# Reshaping a minibinder against a helix-turn-helix protein

Our starting design is a 71-residue minibinder that lies with its first helix and the following loop against the target, a sigma factor-like helix-turn-helix DNA-binding protein from an uncultured Clostridium species.

Target sequence: MSKSGLSYTSGFMIGSMSNRKKIEESLYFSGVDKLDLLLDIDLLLMEAKLTERQKEVVALYFFNQCTQEEVSEVLRISQQAVLDHIKKTKTKIQKVIDVWRGKDEQYNR

Starting design: PSLLTKIYRILMRFQVKNGFRIGPPMTAKEAIRVVQRAIERGFSEKEALELLEEILNADPETRKELIKELN

Backbone model:
Amino acid sequence: MSKSGLSYTSGFMIGSMSNRKKIEESLYFSGVDKLDLLLDIDLLLMEAKLTERQKEVVALYFFNQCTQEEVSEVLRISQQAVLDHIKKTKTKIQKVIDVWRGKDEQYNR
Amino acid sequence: PSLLTKIYRILMRFQVKNGFRIGPPMTAKEAIRVVQRAIERGFSEKEALELLEEILNADPETRKELIKELN
């Protein structure tokens, strides 16, 4: 069973959120490693302690691949507010990733 | 708001309510297709959106059957 953590950059995890459906489809071919990734994405989002609005933005922007304008229309907030929420969400995700990487480096070194 | 906006709102609310669980029941593209097919079958927009919500909240086996019957 492969371990999570060492290959998880913020960019990789954010990209994986946007590709969630393709990752789920690939479980058909290489199951166990991709399941660990999907579970780690869920754990990442739980540890990020996103606000309710940030969770809505994640669903629309990352999972459903809506444009920022579409998110603005669905949530009835300005496009600038959408951008601010995306930025803060990415920062919270990066902080969790930094903690995970710090733990892995401490353990492995 | 547009029909697409209403579909996204329903899907987003379901995803947030369920805590981003592994294996969401359908993609946005699939949800759009469900609504489009229901309208083709004579459902009103309101009825099609209600059907989408019903499908999203169903257990996996019932969901599969409902989608199959719609197609």
């Amino acid at each position: 069973m492969s371990k999570s953590g060492l290959s998880y950059t913020s960019g990789f995890m954010i990209g994986s959120m946007s590709n969630r459906k393709k990752i789920e489809e690939s479980l058909y071919f290489s199951g166990v490693d991709k399941l660990d990734l999907l579970l780690d994405i869920d754990l990442l989002l739980m540890e990020a302690k996103l606000t309710e609005r940030q969770k809505e933005v994640v669903a629309l922007y990352f999972f459903n691949q809506c444009t920022q304008e579409e998110v603005s229309e669905v949530l009835r907030i300005s496009q600038q507010a959408v951008l601010d929420h995306i930025k803060k969400t990415k920062t919270k995700i990066q902080k969790v990733i930094d903690v995970w990487r710090g733990k892995d480096e401490q353990y492995n070194r | 708001p547009s029909l697409l906006t209403k579909i996204y709102r329903i899907l987003m609310r379901f995803q947030v309510k369920n805590g981003f669980r592994i294996g969401p029941p359908m993609t946005a593209k699939e949800a759009i297709r469900v609504v489009q097919r229901a309208i083709e079958r004579g459902f009103s927009e309101k009825e099609a959106l209600e059907l989408l919500e019903e499908i999203l909240n169903a257990d996996p086996e019932t969901r599969k059957e409902l989608i199959k019957e719609l197609n």

Along that helix, binder Thr5, Tyr8 and Arg9 gather around target Val74, while binder Met12, Gln15 and Val16 cover the target's stretch from Lys55 to Asn64. From the loop, binder Phe20 reaches a largely hydrophobic patch.

All structures and binding effects here are computed, so experiments might tell a different story. Each candidate is compared with the parent sequence, the best design so far.

## Phe20 to Leu

Is binding diminished when binder Phe20 becomes Leu?

Prediction: No, it is enhanced. Leu keeps Phe's contacts with target Leu45, Lys55, Val58 and Phe63, adds Ala59, and makes a backbone hydrogen bond to target Arg20. The smaller hydrophobic side chain may let the loop settle differently. This becomes the parent sequence.

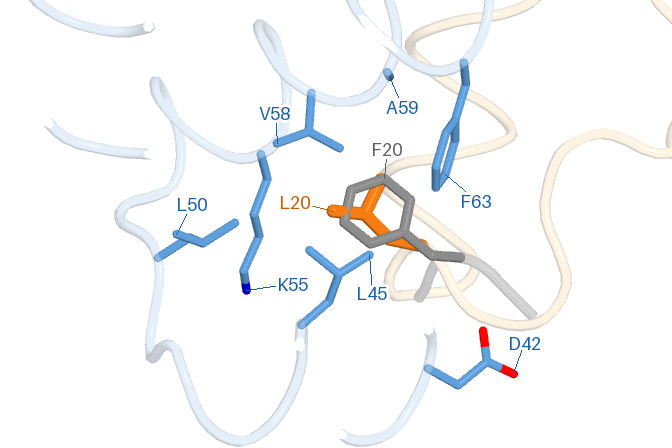
Phe20 to Leu, with the old side chain gray, the new one orange, and target residues including Leu45, Val58 and Phe63 blue. In every panel, a dashed line is a polar contact in that particular model; the description keeps to bonds found in a majority of the models.

## Tyr8 to Glu, Pro24 to Ala

Is this a worse binder with Tyr8 changed to Glu and Pro24 to Ala?

Prediction: Yes, far worse, with no reliable pose. Binder Tyr8 rests on target Cys66, whereas Pro24 only grazes target Lys21 and Glu24. Trading an aromatic ring for a charge is the likelier culprit, but the mutations come together.

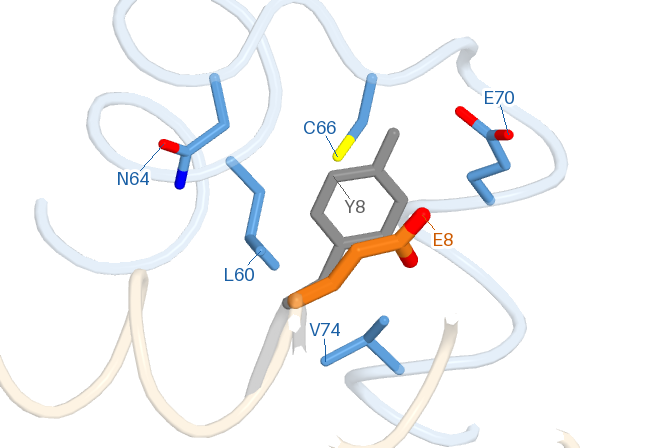
Tyr8 to Glu on the parent's pose, near target Cys66, Glu70 and Val74.

## Leu20 to His

Binder Leu20 to His: good idea or bad idea for binding?

Prediction: Bad idea; binding drops steeply, and the model cannot place the binder with confidence. A polar ring probably suits target Leu45, Val58 and Phe63 much less than either Leu or Phe does.

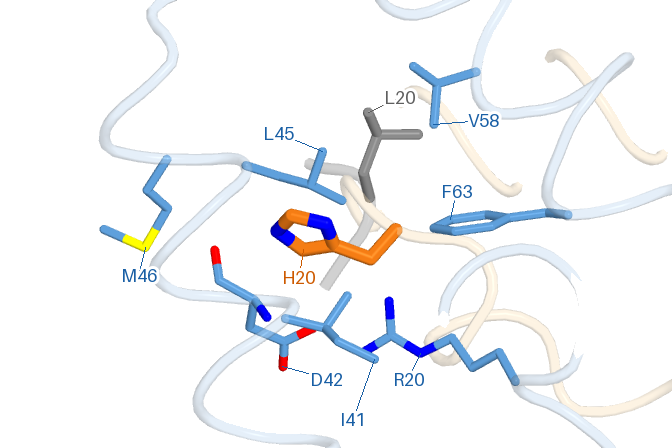
Leu20 to His on the parent's pose, near target Leu45, Val58 and Phe63.

## Val16 to Arg, Arg21 to Gln

With Val16 changed to Arg and Arg21 to Gln, does the binder hold on more tightly?

Prediction: Seemingly not; its grip loosens greatly and its position becomes uncertain. Binder Val16 sits against target Lys55 and Glu56, where a long, positive side chain may not fit. Binder Arg21 only brushes target Arg20 and Asp42, though its loss could also contribute.

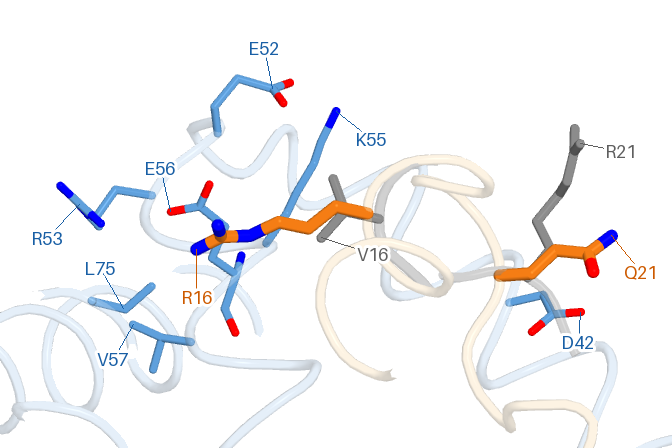
Val16 to Arg and Arg21 to Gln on the parent's pose, with target Asp42, Lys55 and Glu56.

## Gln15 to Leu, Val16 to Tyr

What is the binding verdict on binder Gln15 to Leu with Val16 to Tyr?

Prediction: Unfavorable, with much weaker binding and no dependable pose. Gln15 lies against target Ala59 and Phe63 and hydrogen-bonds to Asn64. Leu cannot make that bond, and Tyr may crowd Val16's place; either could be responsible.

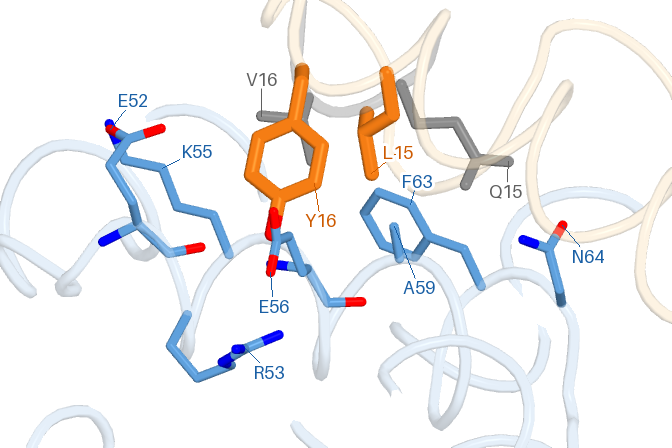
Gln15 to Leu and Val16 to Tyr on the parent's pose, with target Lys55, Glu56 and Asn64.

## Gln15 to Ser, Ile22 to Glu

How do binder Gln15 to Ser and Ile22 to Glu affect binding?

Prediction: Binding suffers badly, and no clear placement emerges. Ser is polar but perhaps too short to reach target Asn64. Glu also puts a negative charge where Ile22 skims target Arg20, Glu24 and Asp42, two of them acidic.

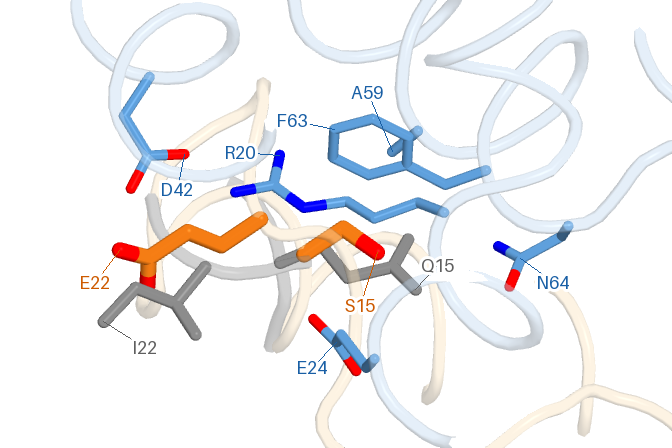
Gln15 to Ser and Ile22 to Glu on the parent's pose, with target Glu24, Asp42 and Asn64.

## Met12 to Leu, Arg21 to Gln

Is binding diminished by binder Met12 to Leu with Arg21 to Gln?

Prediction: Yes, diminished, and the pose is uncertain. Flexible Met12 fits against target Glu56, Ala59 and Leu60, a surface that branched Leu may follow less well. Arg21 to Gln is present again, so we cannot separate their effects.

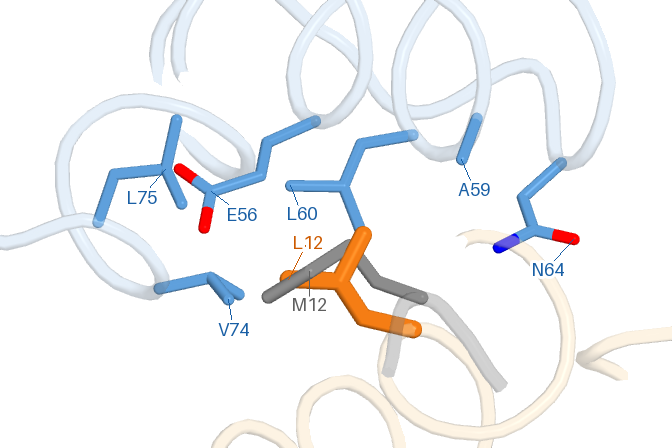
Met12 to Leu beside target Glu56, Ala59 and Leu60.

## Leu20 to Phe, Pro25 to Ser

Is this a worse binder after Leu20 to Phe and Pro25 to Ser?

Prediction: No, it binds about the same. Phe covers the same patch as Leu, without the backbone bond to target Arg20, and Ser keeps Pro25's backbone bond to target Lys21. Leu's advantage thus seems to depend on the surrounding loop. The parent sequence stays.

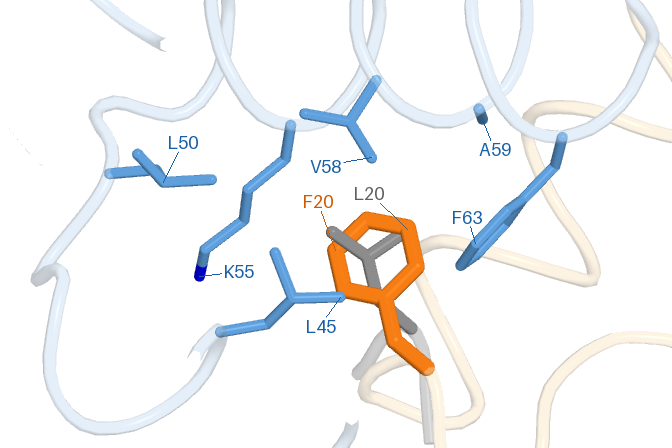
Leu20 to Phe among target Leu45, Val58, Ala59 and Phe63.

## Gln15 to Ile

Is binder Gln15 to Ile a good idea for binding?

Prediction: A bad one; binding falls sharply, leaving no trustworthy pose. This time position 15 changes alone. Ile offers hydrophobic surface but no side-chain hydrogen bond to target Asn64, so Gln's reach and amide group probably matter.

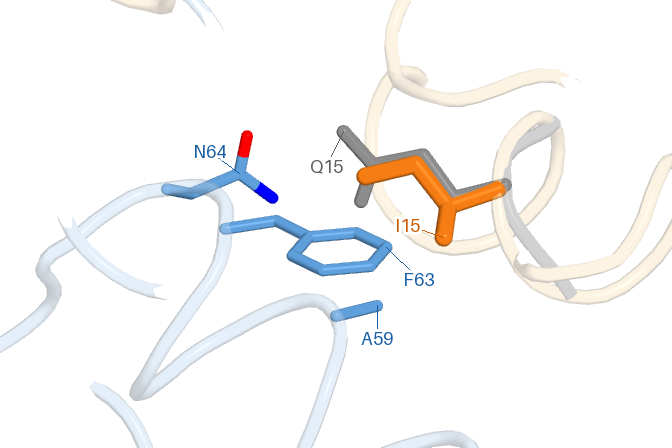
Gln15 to Ile on the parent's pose, beside target Ala59, Phe63 and Asn64.

## Gly23 to Pro, Thr27 to Glu

Does the binder hold on more tightly with Gly23 changed to Pro and Thr27 to Glu?

Prediction: Seemingly yes, much more tightly. Gly23 hardly meets the target, but Pro nestles against target Arg20 and Leu38 and may stiffen the loop. Glu exchanges Thr27's contact with target Lys21 for a salt bridge to Arg20.

Binder Ile22 also gains target Met17, Ile41 and Phe63, although binder Leu20 loses its backbone bond. Both mutations enter the parent sequence, and neither can take sole credit.

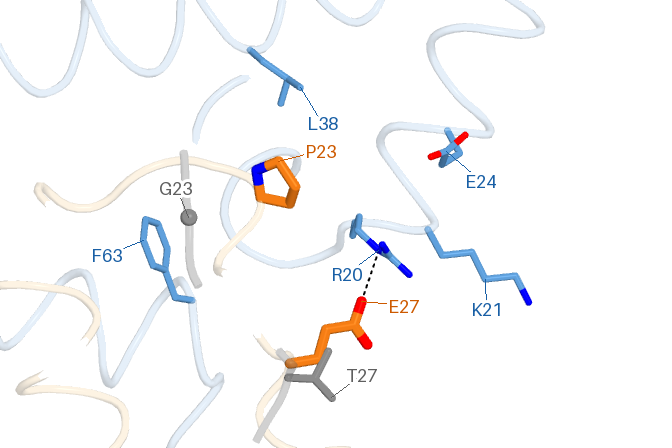
Gly23 to Pro and Thr27 to Glu, with target Arg20, Lys21 and Leu38.

## Glu27 to Arg

What is the verdict on binder Glu27 to Arg?

Prediction: Unfavorable; binding is far weaker and the pose unresolved. Reversing the charge removes the salt bridge and plausibly brings repulsion from target Arg20.

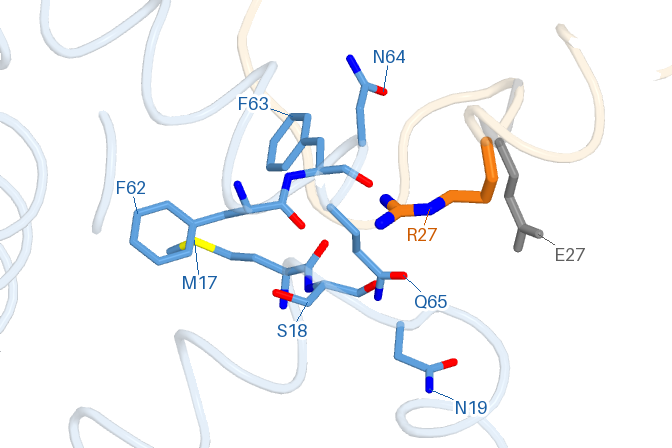
Glu27 to Arg on the parent's pose, near target Met17, Phe63 and Asn64.

## Leu11 to Ala, Pro24 to Leu

What do binder Leu11 to Ala and Pro24 to Leu do to binding?

Prediction: Binding suffers greatly. Leu11 presses against target Asn64, which Ala only grazes. Pro24 has no steady partner, and its replacement merely brushes Asn64. Binder Gln15, Ile22 and Pro23 lose target Phe63, Met17 and Arg20, respectively, suggesting a wider shift that either mutation could cause.

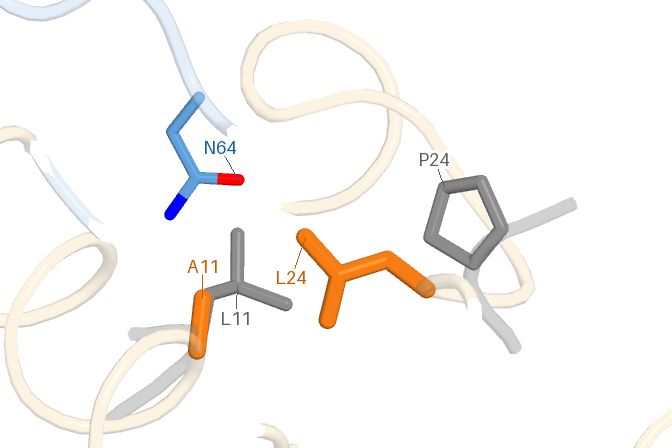
Leu11 to Ala and Pro24 to Leu near target Asn64, with the old binder laid onto the new pose.

## Tyr8 to Arg

Is binding diminished when binder Tyr8 becomes Arg?

Prediction: Yes, severely, and the binder finds no convincing seat. Tyr8 lies against target Asn64 and Cys66. Both charged replacements have now fared poorly, this one alone, which suggests the site prefers a broad, neutral ring.

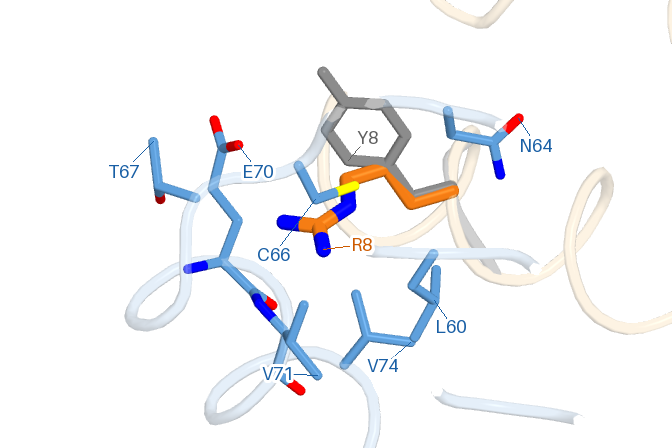
Tyr8 to Arg on the parent's pose, near target Asn64, Cys66 and Glu70.

## Ala28 to Tyr

Is this a worse binder after Ala28 to Tyr?

Prediction: Yes, far worse, with no settled pose. Ala28, in the binder's second helix, tucks against target Asn64, probably leaving too little room for an aromatic ring.

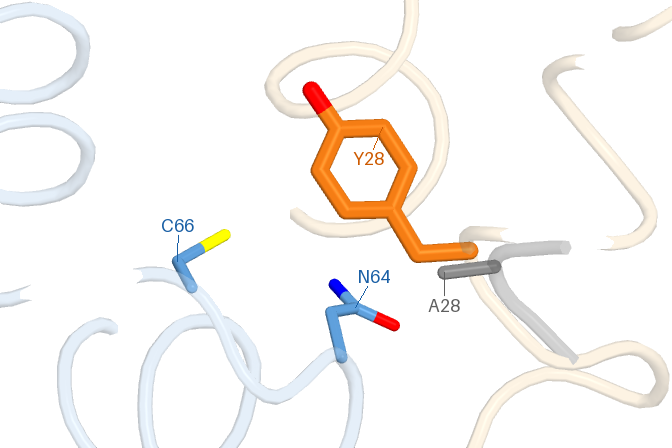
Ala28 to Tyr on the parent's pose, beside target Asn64 and Cys66.

## Glu27 to Asp

Binder Glu27 to Asp: good idea or bad?

Prediction: Neither, really; binding holds steady. The shorter Asp loses the salt bridge to target Arg20 and has no lasting target contact. That bridge therefore looks dispensable, and Arg's poor showing more likely reflects its positive charge or bulk. The parent sequence keeps Glu.

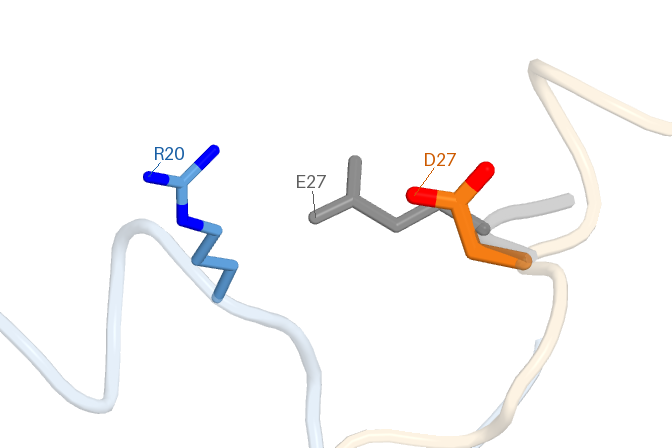
Glu27 to Asp with target Arg20.

## Ile22 to Tyr, Ala28 to Pro

Does the binder hold on more tightly with Ile22 changed to Tyr and Ala28 to Pro?

Prediction: Seemingly yes. Tyr gives up Ile22's contacts with target Met17, Ile41 and Phe63, keeps Leu38, and spreads over Arg20, Lys21 and Glu24. It hydrogen-bonds to target Glu24 and, through the backbone, to Asp42. Compact Pro preserves Ala28's contact with target Asn64.

Binder Leu20 regains its backbone bond, and binder Arg21 and Glu27 meet target Asp42 and Lys21, respectively. Binder Gln15, Leu20 and Pro23 each lose some packing. Tyr plausibly suits this partly polar surface, but its share of the gain is not isolated. Both mutations are kept.

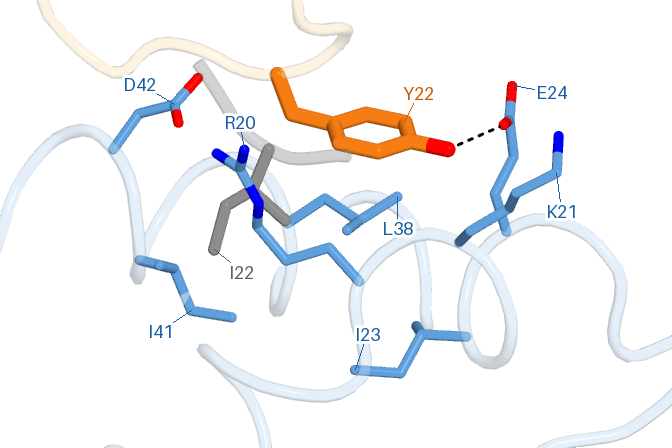
Ile22 to Tyr among target Arg20, Lys21, Glu24, Leu38 and Asp42.

## What this target wants from a binder

This last candidate is the best overall, carrying Phe20 to Leu, Ile22 to Tyr, Gly23 to Pro, Thr27 to Glu and Ala28 to Pro. It has a confidently modelled interface and is predicted to bind far better than the starting design.

Final design: PSLLTKIYRILMRFQVKNGLRYPPPMEPKEAIRVVQRAIERGFSEKEALELLEEILNADPETRKELIKELN

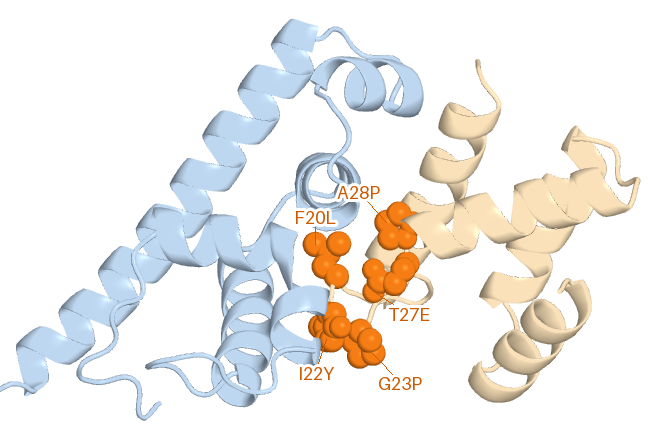
The final complex, with the target pale blue, the binder pale orange and the side chains that differ from the start as orange spheres.

On the binder's first helix, the predictions favor keeping aromatic Tyr8 against target Cys66 and Gln15 hydrogen-bonded to target Asn64. Binder Leu11, Met12 and Val16 also seem worth retaining, though each changes only in a pair.

In the loop and just beyond, they favor hydrophobic Leu or Phe at binder position 20, facing target Val58 and Phe63. Pro23 with an acidic residue at 27 does well, as does Tyr22 with a compact Pro28. They disfavor charge at binder position 8, replacing Gln15, a polar ring at 20, Arg at 27 and a bulky ring at 28.